Designing a minibinder against a Streptomyces PEP-utilising enzyme domain

A methionine sits midway along an accessible β-strand of this target, with helices close by and charged residues toward one end. The target is a PEP-utilising enzyme C-terminal domain-containing protein from Streptomyces sp. ISL-100, possibly just one domain of it, and the binder is a 70-residue miniprotein. All structures here are computed, and every outcome reflects a prediction about the interface rather than a measured affinity.

Target sequence: MSLPFINDERELDQVFDALAVEHPDAWGVFVETPAAVDRLPQMLGRGISAVNVGTKDLVQFILAADRLNRDAAHFYDTQHASVLGALERVVRTGSAHGVRAKVFSLAQDLDCYRAVLPADTEYMICAHELTQCTDDSPPEEP

Starting binder: PRRLSDDEVFLIAARLAAINGLEPKEFVYDPDDDTYVLYAYKDDSSDPDRIRIVFRREDDDDLFIVQIFN

Here is the predicted structure of the unmutated complex.
Amino acid sequence: MSLPFINDERELDQVFDALAVEHPDAWGVFVETPAAVDRLPQMLGRGISAVNVGTKDLVQFILAADRLNRDAAHFYDTQHASVLGALERVVRTGSAHGVRAKVFSLAQDLDCYRAVLPADTEYMICAHELTQCTDDSPPEEP
Amino acid sequence: PRRLSDDEVFLIAARLAAINGLEPKEFVYDPDDDTYVLYAYKDDSSDPDRIRIVFRREDDDDLFIVQIFN
Repeated sequence: MSLPFINDERELDQVFDALAVEHPDAWGVFVETPAAVDRLPQMLGRGISAVNVGTKDLVQFILAADRLNRDAAHFYDTQHASVLGALERVVRTGSAHGVRAKVFSLAQDLDCYRAVLPADTEYMICAHELTQCTDDSPPEEP
Repeated sequence: PRRLSDDEVFLIAARLAAINGLEPKEFVYDPDDDTYVLYAYKDDSSDPDRIRIVFRREDDDDLFIVQIFN
């Protein structure tokens, strides 16, 4: 089970205490904020076994964008240099701790992301995006 | 929850390749690993090296884990 919107190891500890978690290695996190990118090593130090990049929300927080607000949607850019840097940092931090991060991605971002991320990176792709011919928003994270 | 058929997975893989400017050449299913592999080439590449796109189901819904190797 992976926890959404955990910003750092203190919040992770609070959730684990509240739920009386005995096996941190049954748990993961969604990295969805710049704070979570920065504190990921400390969260991994708690013994979690899964890292998922909530890319839609991460893009919005990095760029102060709101993909659902007409006035802020034009800032939403999944291929922005600061987004790419954050993705690379998460993937490499995970690897340094023996955890392969899963990067939620639009299909059209794969060429861009694979140019900067390790070759063995795992991308989470929603087939719904490809079969229903809807907009190209990233898959919804839990 | 519905498991997608092999034909549906192939269509998804072909669409993903097309979005990324890749020309599909061969589709292979490995039943031992439940893994789908699409071999493709860049449309404008002078390099004959093929690109291997690996698909695996993540859950009962429509999430796939995708890896891409040159």

The methionine is Met124. Every target residue discussed is numbered 100 or above, so lower numbers always belong to the binder. The binder's fourth strand pairs with the target strand through backbone hydrogen bonds, Phe64 to Ile125 and Val66 to Tyr123, and loop residue Asp62 extends the pairing to Ala127. The binder's first helix lies against the target's Ala107, Leu110 and Leu130. Each mutant is compared with the parent sequence, meaning the best design up to that point.

Q67H gives a much lower predicted affinity. Gln67, on the binder's pairing strand, hydrogen-bonds to the backbone of the target's Asp120 and rests against Glu122. With histidine there, no reliable binding mode emerges, so there are no new contacts to inspect. One possibility is that a short, rigid ring fits poorly where a longer, flexible side chain lay. The parent sequence stays.

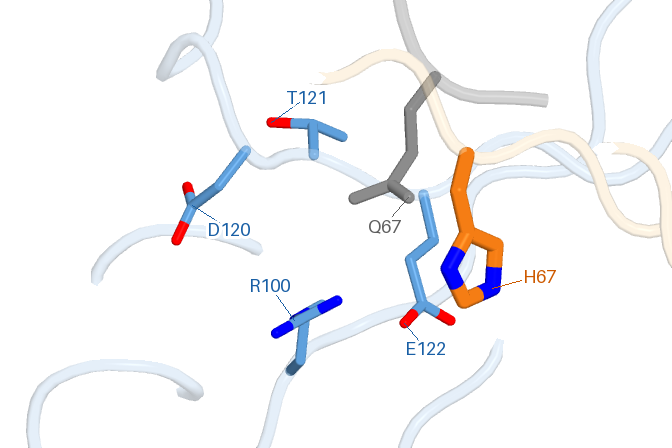
Q67H near the target's Arg100, Asp120 and Glu122, with the old side chain in gray, the new one in orange and target residues in blue. Each close-up shows one of several predicted models, with close polar atoms joined by dashes; the text counts only contacts that most of the models share.

With L63M+F64V, predicted affinity is again far lower. Both positions are on the pairing strand. Leu63 touches Met124 and Cys126, and methionine adds Phe104 and Ile125 to these. Val64 keeps the backbone bond to Ile125 and the contact with Ala127 that phenylalanine had. In the binder helix, however, Leu16 loses Ile125 and Ile19 loses Gln108. The helix may be sitting less snugly, though this pair alone cannot tell us which replacement is responsible. Neither is kept.

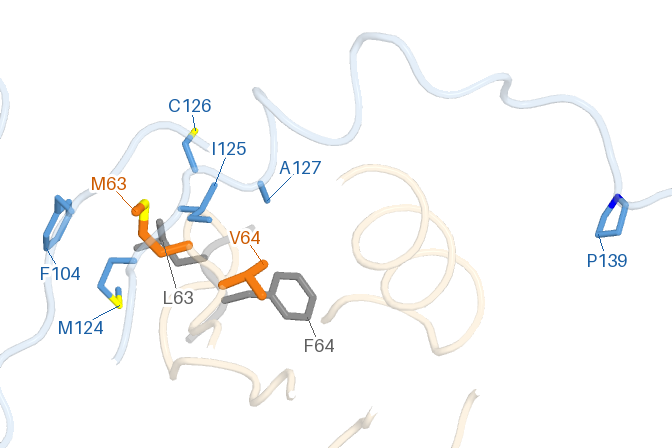
L63M+F64V with the target's Phe104, Met124, Ile125, Cys126 and Ala127.

N20L+Q67R lowers predicted affinity. Asn20, in the binder helix, hydrogen-bonds to the target backbone at Ala107 and Asp111. A leucine side chain cannot do that, and makes a nonpolar contact with Leu110 instead. Arg67 still lies against Glu122, but gives up the bond to Asp120 and brings a positive charge near the target's Arg100. Either the missing hydrogen bonds or the repulsion could contribute, and the pair is dropped.

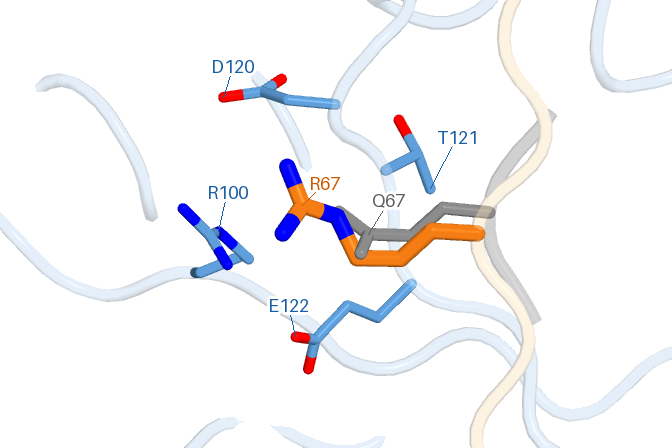
The Q67R replacement of N20L+Q67R, beside the target's Arg100, Asp120 and Glu122.

Predicted affinity is higher for L11V. Position 11 is in the binder helix, and neither leucine nor valine makes a persistent contact with the target, so the contacts do not explain the gain. An indirect effect on how the helix sits is conceivable. This mutant becomes the parent sequence.

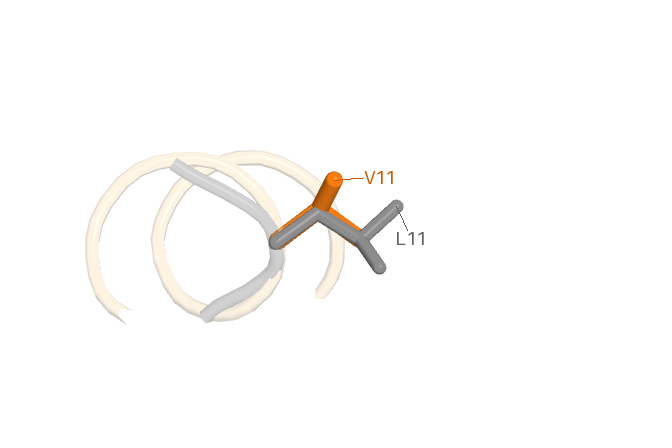
L11V, with no target residue near enough to be drawn.

F64V on its own makes predicted affinity much lower. In the parent sequence Phe64 pairs with Ile125 through its backbone and sits against Ala127, whereas the valine mutant cannot be placed on the target with confidence. Valine generally suits β-strands and has the same backbone donor and acceptor, which points to the missing side-chain bulk. A large ring may be needed to fill the space beside the small alanine, or to support the binder's own fold. Phe64 stays.

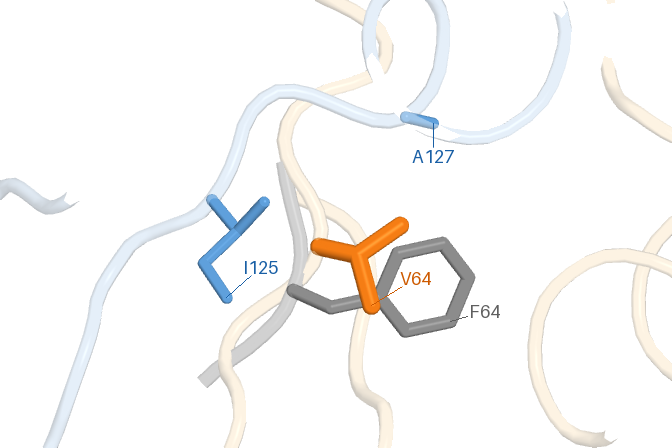
F64V next to the target's Ile125 and Ala127.

For F64L, too, predicted affinity is far lower. Leucine is larger than valine and still hydrophobic, yet no dependable complex is modelled to replace the one in which Phe64 meets Ile125 and Ala127. Hydrophobicity alone therefore seems insufficient, and the size or flat shape of the ring probably matters. The parent sequence is unchanged.

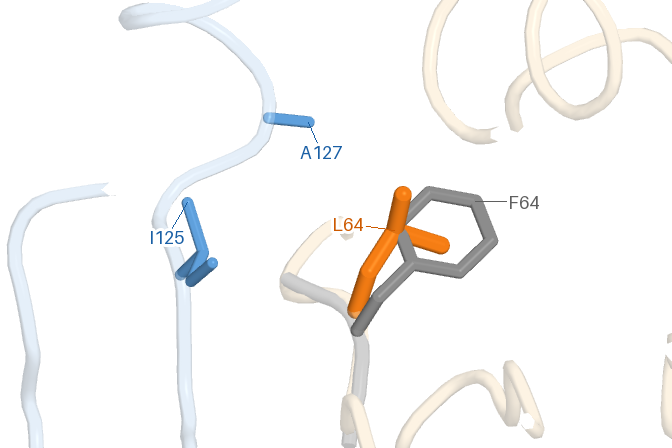
F64L next to the target's Ile125 and Ala127.

E58P leaves predicted affinity much lower. Glu58 lies in the binder loop leading into the pairing strand and rests against the target's Met124. The proline mutant has no well-defined position on the target. Proline lacks glutamate's reach, removes a backbone NH and restricts the loop's shape, and any of these might disturb the approach to the strand. It is not carried forward.

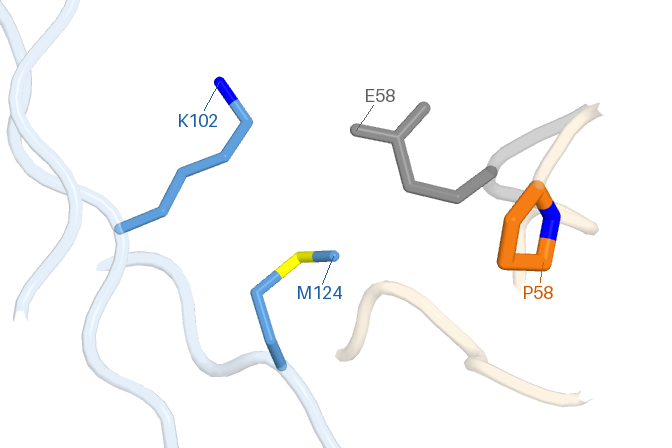
E58P near the target's Lys102 and Met124.

I12M brings a higher predicted affinity. In the current parent sequence, helix residue Ile12 touches the target's Ala127, Leu130 and Thr131. Methionine keeps Ala127 and Leu130 and lets go of Thr131, so the gain does not come from additional partners. Its unbranched, flexible chain may settle better on this nonpolar patch, and it usually suits a helix better than isoleucine does. The parent sequence now carries L11V+I12M.

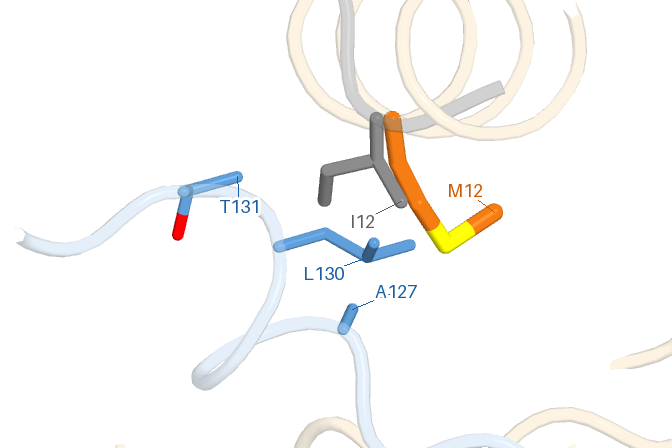
I12M with the target's Ala127, Leu130 and Thr131.

Predicted affinity is much lower with E58D+F64V. No trustworthy arrangement is found in place of the one where Glu58 touches Met124 and Phe64 meets Ile125 and Ala127. Aspartate keeps the charge but is shorter, so it might not reach the methionine. Since F64V was already damaging alone, though, this rejected mutant says little about Asp58.

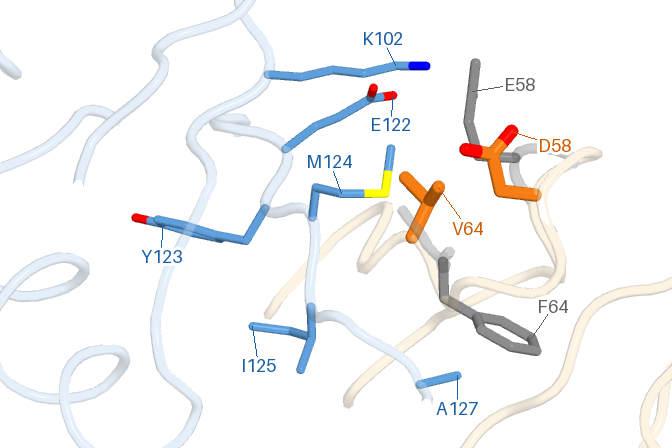
E58D+F64V along the target's Glu122 to Ile125, with Lys102 and Ala127.

F64V alone, now on the parent sequence containing Met12, gives a far lower predicted affinity. The pairing with Ile125 and the contact with Ala127 again give way to an uncertain placement. Although Met12 also touches Ala127, it apparently cannot stand in for the ring, and phenylalanine is retained.

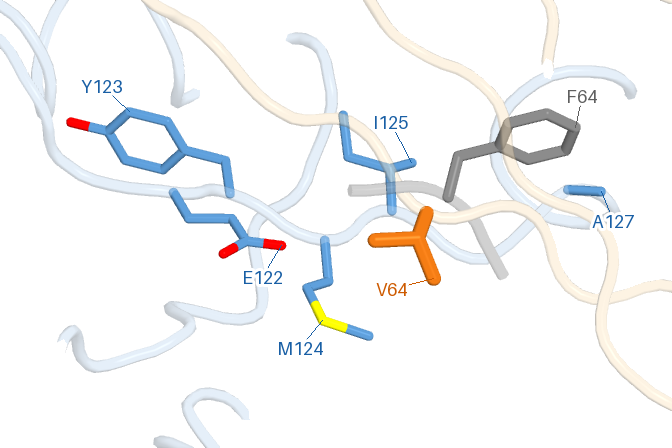
F64V beside the target's Glu122 to Ile125 and Ala127.

The I65Y mutant has a much lower predicted affinity. Ile65 sits in the middle of the pairing strand, against the target's Met124, Glu122 and Lys102. Neighbouring side chains on a strand point to opposite faces, so its surroundings differ from those of Phe64. Tyrosine yields no convincing complex, perhaps because its ring is too bulky to sit among those long target side chains while the backbones stay paired. Isoleucine remains.

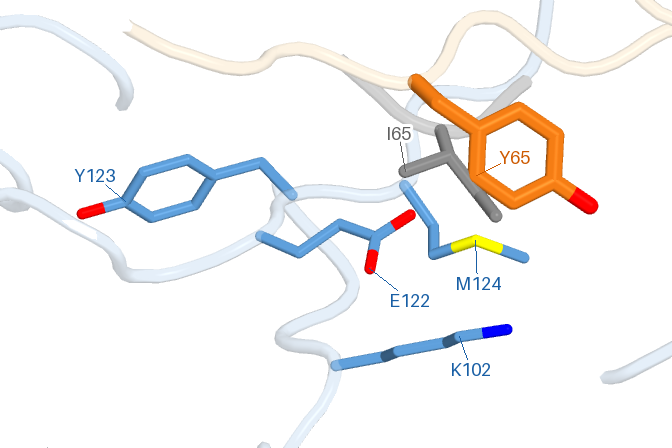
I65Y among the target's Lys102, Glu122, Tyr123 and Met124.

D61P+Q67R raises predicted affinity. Position 61, in the loop just before the pairing strand, has no lasting target contact as either aspartate or proline. Arg67 behaves as before, keeping Glu122, losing the bond to the Asp120 backbone and approaching the like charge of Arg100. Elsewhere, the binder's Leu63 gains a contact with Phe104, while its Arg56 loses a salt bridge to Glu122.

These contacts do not readily explain an improvement. Proline may hold the loop in a useful shape, but neither replacement is tested alone, so neither gets the credit. The result does show that the Asp120 bond is dispensable in this setting, and it casts some suspicion on N20L in the earlier pair. Both D61P and Q67R join the parent sequence.

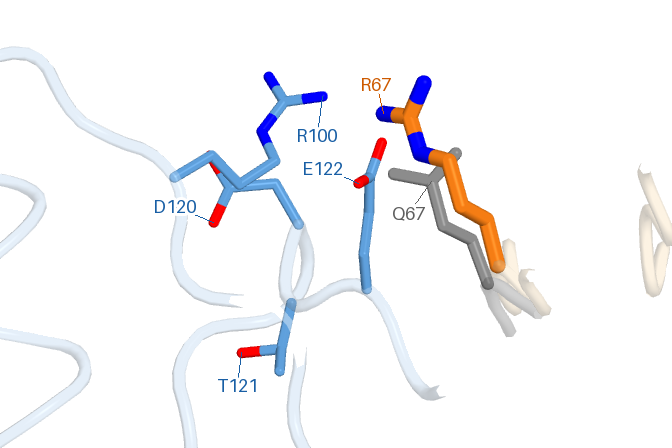
The Q67R replacement of D61P+Q67R, beside the target's Arg100, Asp120 and Glu122.

With A14R+F64V, predicted affinity is far lower. Helix position 14 stays out of steady contact as alanine or arginine. Val64 keeps the backbone bond to Ile125, but now leans on that residue instead of Ala127. Arg56 regains its salt bridge to Glu122, while Arg15 loses its hydrogen bond to the Leu130 backbone and Asp62 loses its bonds to the backbone and side chain of His128. This suggests loosening around the target helix that follows the strand, and the pair is discarded.

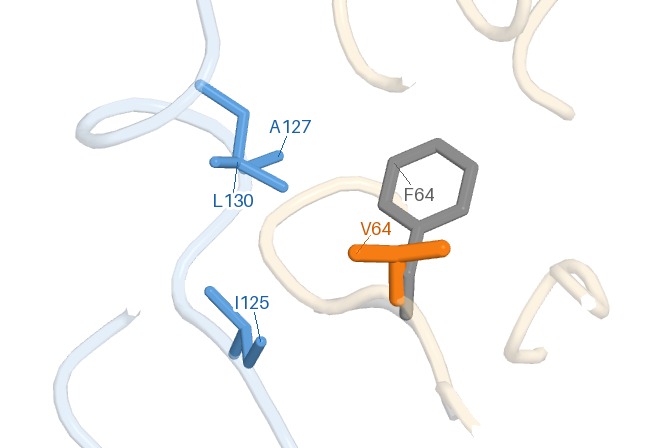
The F64V replacement of A14R+F64V, with the target's Ile125, Ala127 and Leu130.

P48D leaves predicted affinity about the same. Neither proline nor aspartate at this binder loop position engages the target consistently, which fits the neutral result. The parent sequence keeps Pro48.

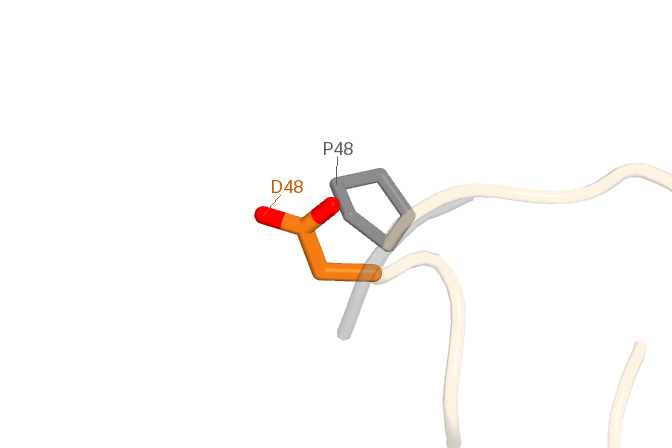
P48D, with no target residue within drawing distance.

A18R+F64V comes out with a much lower predicted affinity. Helix position 18 makes no regular target contact before or after. Val64 holds the backbone bond to Ile125 but loses Ala127. Arg15 shifts its hydrogen bond from the backbone of Leu130 to that of Glu129, and Asp62 again loses its bonds to His128. Similar losses with a different accompanying replacement suggest that the shared F64V is the cause. Neither replacement is adopted.

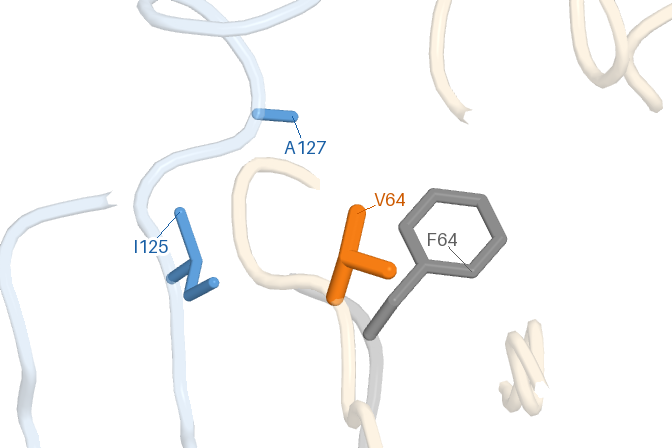
The F64V replacement of A18R+F64V, with the target's Ile125 and Ala127.

Predicted affinity is lower for R50V+F64V. Loop position 50 has no stable target contact with either side chain, and Val64 stays paired with Ile125, resting on it instead of Ala127. The Arg15 bond to Leu130, the Asp62 bond to the His128 backbone and the Glu58 contact with Met124 all disappear. The binder's Lys42 gains a salt bridge to Asp111 but also nears Arg114, and Arg56 nears Lys102, both like-charge approaches. The new salt bridge might be why the drop is milder than in other Val64 mutants, but that is uncertain. The parent sequence stands.

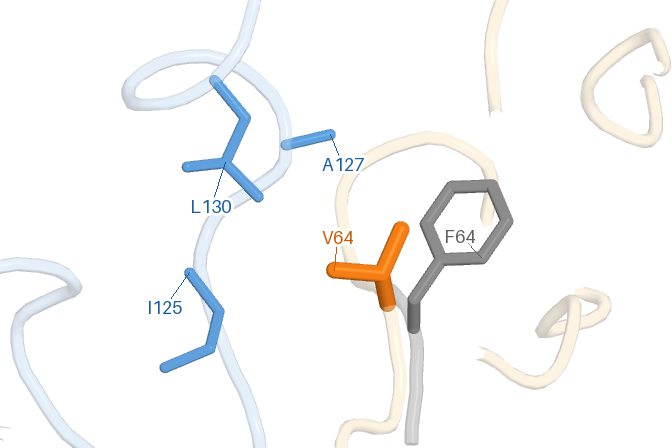
The F64V replacement of R50V+F64V, with the target's Ile125, Ala127 and Leu130.

The best design overall is L11V+I12M+D61P+Q67R, with a confidently modelled interface and a much higher predicted affinity than the starting binder.

Final binder: PRRLSDDEVFVMAARLAAINGLEPKEFVYDPDDDTYVLYAYKDDSSDPDRIRIVFRREDDPDLFIVRIFN

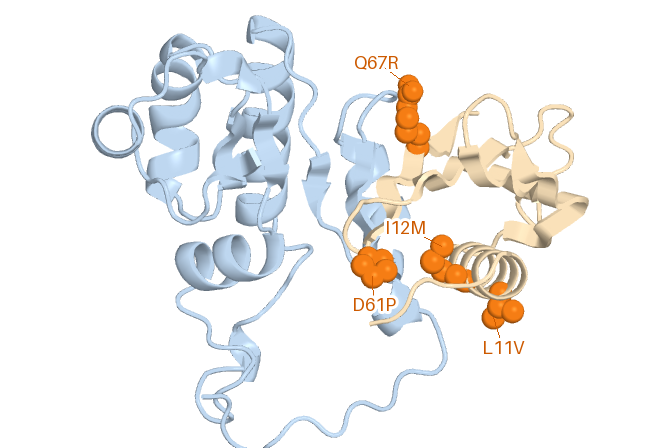
The whole final complex, with the target in pale blue, the binder in pale orange and side chains that differ from the start as orange spheres.

The predictions favor a binder that pairs a strand with the target's Tyr123 and Ile125, through Val66 and Phe64, and continues to Ala127 and His128 through Asp62. Position 64 does best with phenylalanine, and position 65 with a compact, branched side chain against Met124. Leu63 and Ile68 add nonpolar contacts, and Asn70 hydrogen-bonds to Arg114. On the helix, the favored set is flexible Met12 against Ala127 and Leu130, hydrophobic Leu16 and Ile19, and polar Arg15 and Asn20 bonding to the target backbone. Val11 helps without steady contact, and the long Arg67 is supported only together with Pro61. The predictions argue against valine or leucine at 64, tyrosine at 65, histidine at 67 and proline at 58, and more tentatively against leucine at 20.